# Editing a minibinder against a bacterial DUF2795 domain-containing protein

Target sequence: MARYSDVSAAEVQQFLHGMDYPARKSDLIKKARDNGASDDIMRLLNDFPDQDFSSPVDVSKAISGLK

Starting binder, 93 residues: PSAVERLVAILRAGRIDRATGRRMDAALEEVAADPGLQRELADALAGLDDDAFIVLLAFVKPRLPGAVRSDFYDRLTPRNPKQRRWIEEFRRQ

The predicted pose of the binder on its target:
């Protein structure tokens, strides 16, 4: 299933600009919302595993896992 | 402008969407086929701030073949320990 095939890691990272790591899933969601992320990006972030993200590289890995 | 100049301009404008994403894909296809452009891209990353740096690396990783990507990472000059750490983390993926 290609639910997130149109969402790129680059696009998500753009909406997480200024994020302080380590961060929790809820922190990522709040930052992306504050940066104006679209509904499809917000939906993808809500599907992230509930874990600590130690760097933006962990975010890119999580995106890859949902594709 | 070169494919590298086009990629950098999009990143510096800070507006990645479906249309600019397609332009980035086309430019990166040119880079993937040309070792000179690969070197130019790696050199251009040295001038990016942390936010733009991570956006470009996240864009590049799934789009360059493994051998080309490895050589690309070897050429990168991180501006700070954080960028150096991110490069190493992407290598491990």
């Amino acid at each position: 299933m290609a639910r997130y095939s149109d969402v790129s890691a680059a696009e998500v990272q753009q909406f997480l600009h200024g994020m302080d790591y380590p961060a929790r899933k809820s922190d990522l969601i709040k930052k992306a919302r504050d940066n104006g992320a679209s509904d499809d990006i917000m939906r993808l972030l809500n599907d992230f595993p509930d874990q600590d993200f130690s760097s933006p590289v962990d975010v890119s890995k999580a995106i890859s896992g949902l594709k | 402008p070169s494919a590298v100049e086009r990629l950098v301009a999009i990143l510096r404008a800070g507006r990645i969407d479906r249309a600019t994403g397609r332009r980035m894909d086309a430019a990166l296809e040119e880079v993937a086929a040309d070792p000179g452009l690969q070197r130019e891209l790696a050199d251009a990353l040295a001038g990016l701030d942390d936010d733009a740096f991570i956006v470009l690396l996240a864009f590049v990783k799934p789009r360059l073949p493994g051998a080309v990507r490895s050589d690309f990472y070897d050429r990168l000059t991180p501006r700070n320990p954080k960028q150096r750490r991110w490069i190493e983390e992407f290598r491990r993926q």

The target site comprised a helical stretch from Ala9 to Gln14, neighbouring Asp6, His17 and Asp40, and a patch from Ser55 to Ser60. The starting binder met the first region with the loop around Ile16, the start of helix 2 and helix 4, and the second mainly with helix 6. All structures and binding outcomes here came from computation, not experiment.

Each variant was compared with the parent sequence, the best design up to that point. Edits always refer to the binder.

## 1. Positions 55 and 89

Valine 55 to isoleucine with glutamate 89 to lysine weakened predicted binding. In helix 4, Val55 had rested against target Ala10, Gln13 and Gln14. In helix 6, Glu89 had hydrogen-bonded to target Ser55 and touched Val57. Lysine might have relieved repulsion from target Asp58, but it cannot accept hydrogen bonds. The variant could not be placed reliably, leaving the cause open.

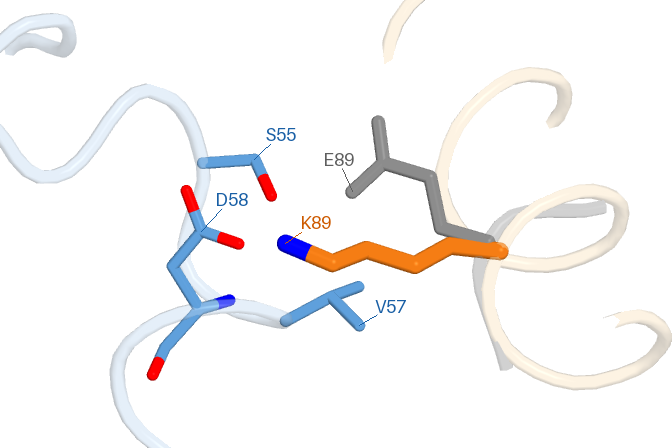
Glutamate 89 to lysine, overlaid on the parent pose near target Ser55, Val57 and Asp58, with the old side chain gray, the new orange and target residues blue. Dashes in these pictures mark polar contacts in a single prediction; a bond that most other predictions lack is treated as absent in the text.

## 2. Positions 15, 54 and 55

Arginine 15 to alanine, isoleucine 54 to leucine and valine 55 to threonine likely made a looser binder. Binder Arg15 had formed a backbone hydrogen bond to target Gln14, and Ile54 had lain against target Pro56. No dependable pose emerged, and the three effects could not be separated.

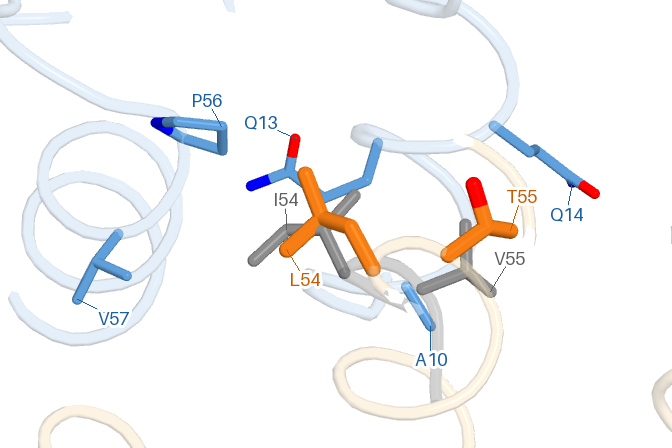
Valine 55 to threonine and isoleucine 54 to leucine, with target Ala10, Gln13, Gln14, Pro56 and Val57.

## 3. Positions 14, 29 and 55

The predicted effect of glycine 14 to arginine, glutamate 29 to arginine and valine 55 to threonine was to strengthen binding. Binder Gly14 had only grazed target Gln14, whereas Arg14 reached from the loop to target His17. Thr55, similar to valine in shape but more polar, kept target Ala10 and Gln13 and lost Gln14. Position 29, in helix 2, made no lasting contact either way. The added reach of Arg14 was a plausible but untested explanation. All three edits entered the parent sequence.

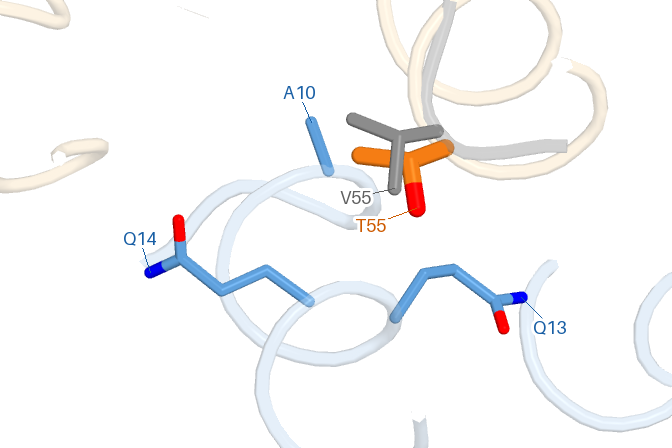
Valine 55 to threonine, with target Ala10, Gln13 and Gln14.

## 4. Positions 26, 54 and 64

With alanine 26 to glutamate, isoleucine 54 to leucine and leucine 64 to glutamine, binding was expected to weaken sharply. The pose became uncertain. Of these positions, only 54 had steadily touched the target, at Pro56. Leucine branches differently and may have fitted that ring less well, although the two polar edits could have disturbed the binder's fold.

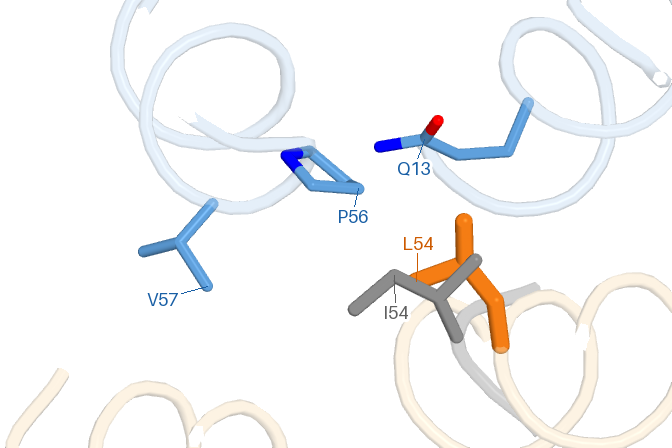
Isoleucine 54 to leucine, with target Gln13, Pro56 and Val57.

## 5. Positions 16 and 90

Versus the parent sequence, the variant with isoleucine 16 to valine and phenylalanine 90 to isoleucine was probably a much weaker binder. Ile16 had contacted target Ala10, Glu11 and Gln14, with a backbone hydrogen bond to the last. Phe90 had covered target Val57 and Ser60. No reliable placement remained, perhaps because both replacements offered less nonpolar surface.

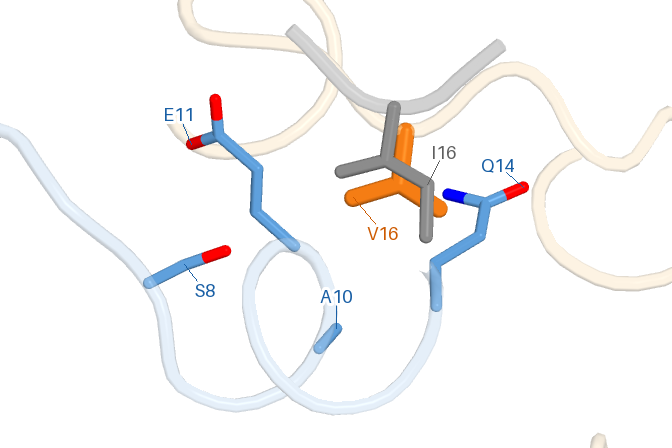
Isoleucine 16 to valine, with target Ser8, Ala10, Glu11 and Gln14.

## 6. Positions 15 and 33

Arginine 15 to alanine with alanine 33 to arginine greatly strengthened predicted binding. In the parent sequence, Arg15 now only brushed target Gln14, and Ala15 regained the backbone hydrogen bond, which needs no long side chain. Position 33 stayed clear of steady contact, and binder Thr55 lost target Gln13. These small shifts did not fully explain the gain. Both edits were carried forward.

Since Ala15 and Thr55 worked together here, Leu54 became the likeliest liability in variant 2, albeit in a different background.

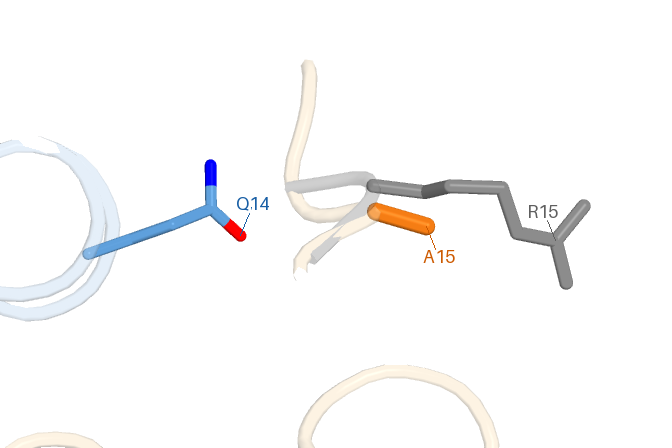
Arginine 15 to alanine, with target Gln14.

## 7. Positions 4, 16 and 58

Valine 4 to isoleucine, isoleucine 16 to valine and alanine 58 to phenylalanine likely made a far looser binder, with no trustworthy pose. Val4, in helix 1, had made no steady contact. Binder Ala58 had sat against target Ala9, where a ring might not fit, while Val16 again shortened a central side chain.

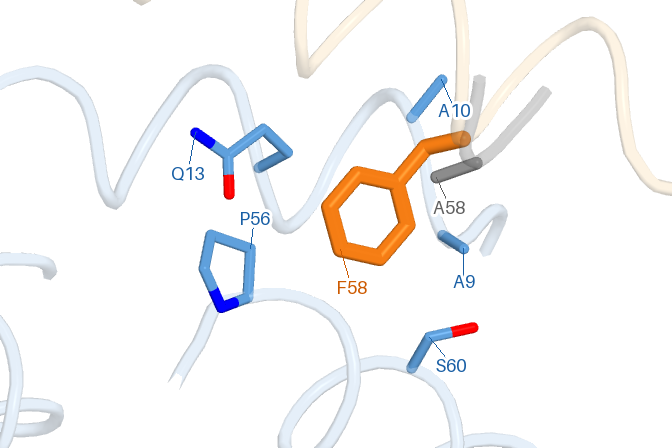
Alanine 58 to phenylalanine, with target Ala9, Ala10, Gln13, Pro56 and Ser60.

## 8. Positions 15 and 58

What alanine 15 to proline and alanine 58 to phenylalanine did to predicted binding was weaken it greatly. The binder's position was unresolved. Proline restricts the backbone and lacks an amide hydrogen, so it could have disrupted the loop's bond to target Gln14. Crowding of target Ala9 by Phe58 was also possible.

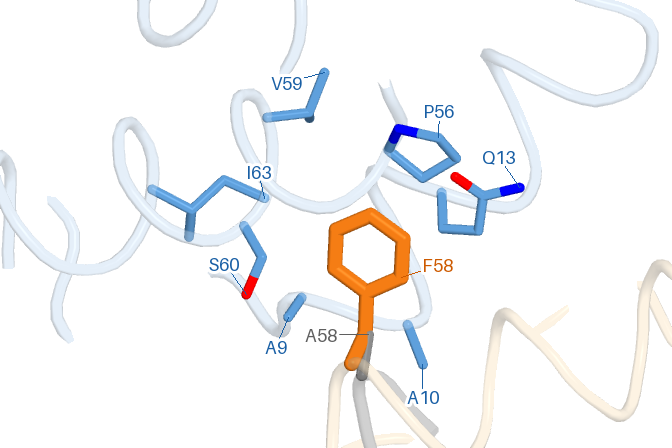
Alanine 58 to phenylalanine, with target Ala9, Ala10, Gln13, Pro56, Val59, Ser60 and Ile63.

## 9. Positions 14 and 90

When arginine 14 to isoleucine and phenylalanine 90 to aspartate were applied, the expected binding fell steeply. Arg14 had lain along target Gln14 and His17, which the shorter isoleucine might not span. Aspartate would bring a charge to nonpolar target Val57, near acidic Asp58. Without a reliable pose, both explanations remained inferences.

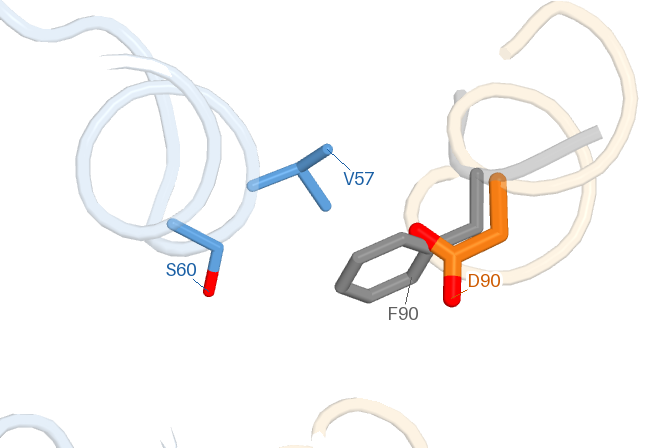
Phenylalanine 90 to aspartate, overlaid on the parent pose near target Val57 and Ser60.

## 10. Positions 89 and 90

Against the parent sequence, glutamate 89 to arginine with phenylalanine 90 to asparagine probably gave a much weaker binder. Its placement was uncertain. Any attraction between Arg89 and target Asp58 apparently failed to offset replacing the hydrogen-bond partner of target Ser55 and the ring over Val57.

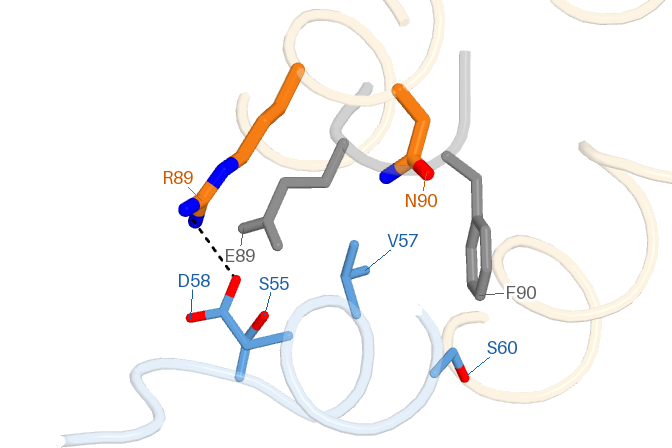
Glutamate 89 to arginine and phenylalanine 90 to asparagine, with target Ser55, Val57, Asp58 and Ser60.

## 11. Positions 16 and 89

Isoleucine 16 to lysine with glutamate 89 to aspartate severely weakened predicted binding, and no clear pose survived. Lysine could in principle pair with target Glu11, but it replaced a branched hydrophobe beside Ala10. Aspartate kept the charge and may have fallen short of target Ser55.

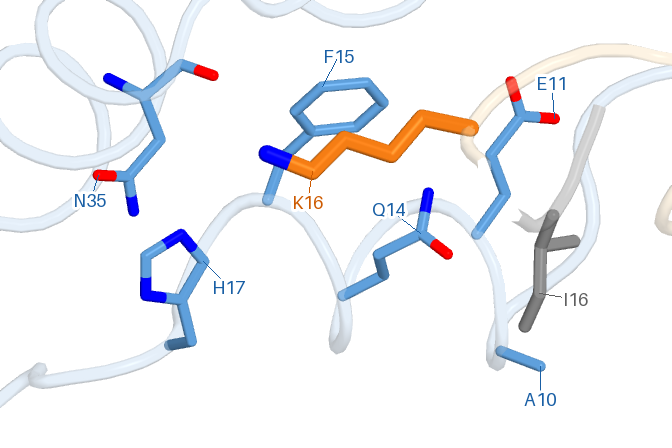
Isoleucine 16 to lysine, overlaid on the parent pose near target Ala10, Glu11, Gln14, Phe15, His17 and Asn35.

## 12. Positions 58 and 90

Alanine 58 to arginine and phenylalanine 90 to arginine likely loosened binding considerably. Both put long, charged side chains where nonpolar ones had met target Ala9 and Val57. Crowding or the cost of burying charge could explain why the binder found no dependable position.

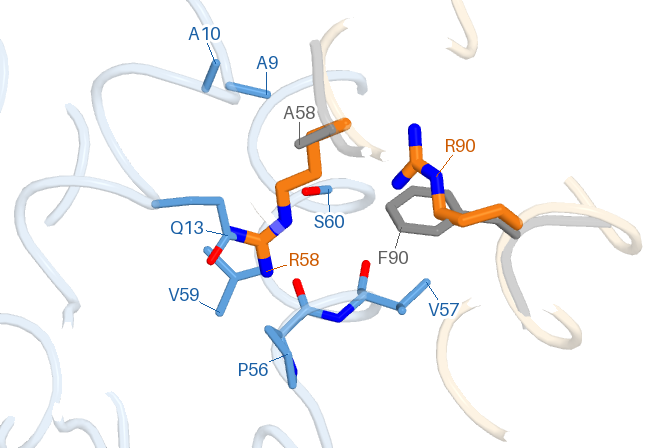
Alanine 58 to arginine and phenylalanine 90 to arginine, overlaid on the parent pose near target Ala9, Ala10, Gln13, Pro56, Val57 and Ser60.

## 13. Positions 18, 59 and 93

The computed effect of arginine 18 to tyrosine, phenylalanine 59 to tyrosine and glutamine 93 to aspartate was a large loss of binding. In the parent sequence, Arg18 touched target Asp6, Phe59 met target Ala10, and Gln93 hydrogen-bonded to the backbone of target Val57. All three contacts were altered at once and the pose was unreliable, so no single cause stood out.

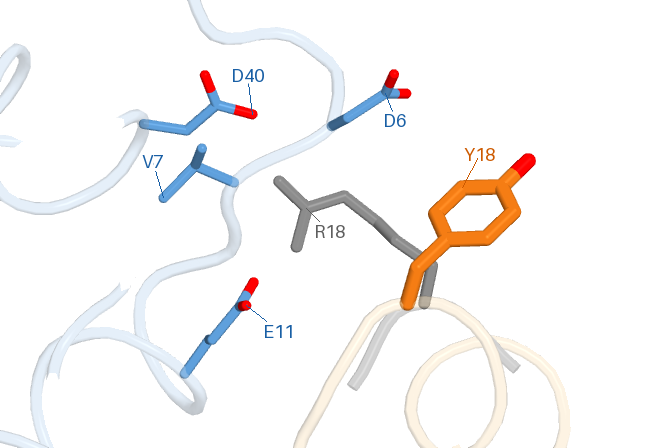
Arginine 18 to tyrosine, with target Asp6, Val7, Glu11 and Asp40.

## 14. Positions 15 and 18

With alanine 15 to leucine and arginine 18 to asparagine, binding was expected to weaken substantially. Leu15 kept the backbone bond to target Gln14, but Asn18 scarcely reached target Asp6. This pointed tentatively to position 18, where arginine's length and charge suited an acidic region. Its starting salt bridges to target Glu11 and Asp40, however, were no longer evident in the parent sequence.

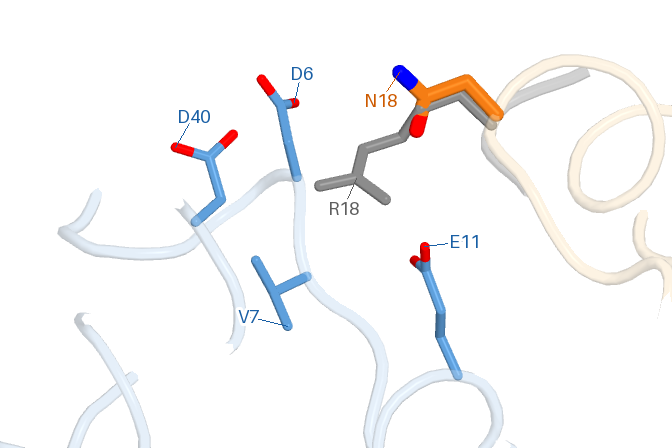
Arginine 18 to asparagine, with target Asp6, Val7, Glu11 and Asp40.

## 15. Positions 51 and 89

Versus the parent sequence, aspartate 51 to asparagine with glutamate 89 to proline was probably far weaker. Asp51 had touched target His17 and hydrogen-bonded to the Gly18 backbone, a bond that a neutral amide might make less strongly. Proline could not bond to target Ser55 as glutamate had and might distort helix 6. The complex could not be modelled with confidence.

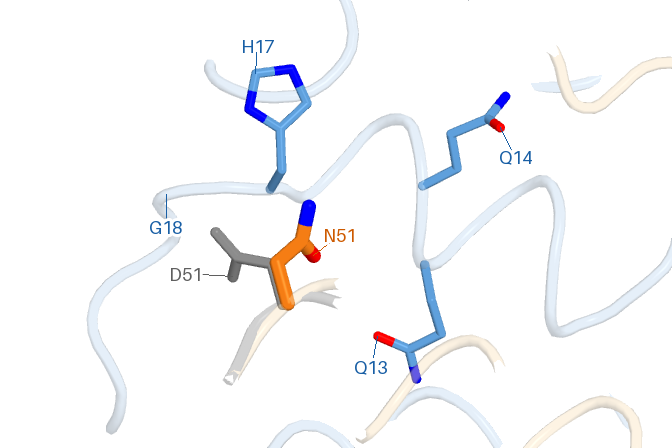
Aspartate 51 to asparagine, overlaid on the parent pose near target Gln13, Gln14, His17 and Gly18.

## 16. Positions 16, 59 and 89

Isoleucine 16 to threonine, phenylalanine 59 to tyrosine and glutamate 89 to histidine greatly weakened predicted binding and left the pose in doubt. The first two added hydroxyls to side chains contacting nonpolar target Ala10, and the third replaced the partner of target Ser55. Any of these could have contributed.

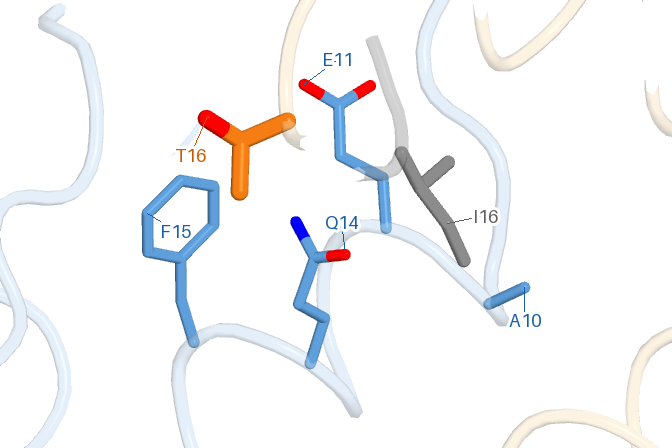
Isoleucine 16 to threonine, with target Ala10, Glu11, Gln14 and Phe15.

## 17. Positions 18 and 90

Arginine 18 to lysine and phenylalanine 90 to histidine likely made a much looser binder. Lys18 only skimmed target Asp6, suggesting that charge alone did not replace arginine. His90 kept target Val57 but lost Ser60. Binder Thr55 gained target Gln14 and Glu89 no longer lay close to target Asp58, but these changes evidently did not compensate.

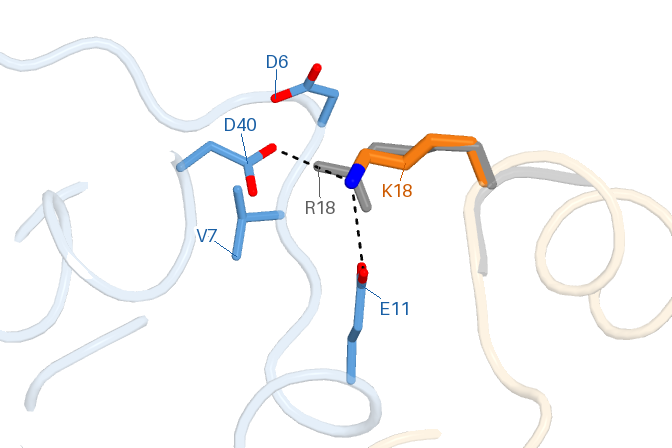
Arginine 18 to lysine, with target Asp6, Val7, Glu11 and Asp40.

## Final design

Variant 6 was best overall, with a confidently modelled interface and far stronger predicted binding than the start. It carried Arg14, Ala15, Arg29, Ala33's replacement by arginine, and Thr55.

Final sequence: PSAVERLVAILRARAIDRATGRRMDAALREVARDPGLQRELADALAGLDDDAFITLLAFVKPRLPGAVRSDFYDRLTPRNPKQRRWIEEFRRQ

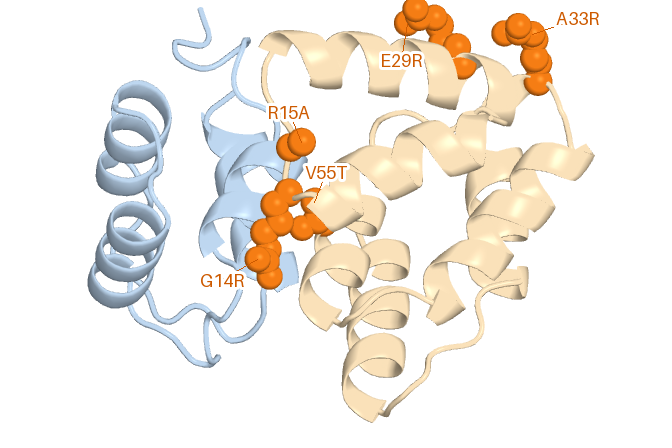
The final complex, with the target pale blue, the binder pale orange and side chains that differ from the start as orange spheres.

## What the target wants from a binder

The predictions favored a nonpolar centre, with binder Ile16 and Phe59 on target Ala10, small Ala58 against Ala9, and Thr55 accommodated alongside. On the second patch, they favored binder Ile54 against target Pro56 and aromatic Phe90 over Val57 and Ser60. Binder Trp86 also covered Pro56 and Val57 but was never edited.

At the edges, the favored design had binder Arg14 along target His17, backbone bonds from Ala15 and Ile16 to target Gln14, and Arg18 at target Asp6. Binder Asp51, Glu89 and Gln93 hydrogen-bonded to target Gly18, Ser55 and Val57, respectively. Arg29 and Arg33 accompanied the gains without steady contact, and their role remained unexplained.

Because edits came in groups, each preference is provisional. The predictions argued against smaller or polar residues at binder positions 16 and 90, bulk at 58, leucine at 54, tyrosine at 59 and proline at 15 or 89. They also disfavored replacing Arg18 or Glu89, even though Glu89 sat near a like charge.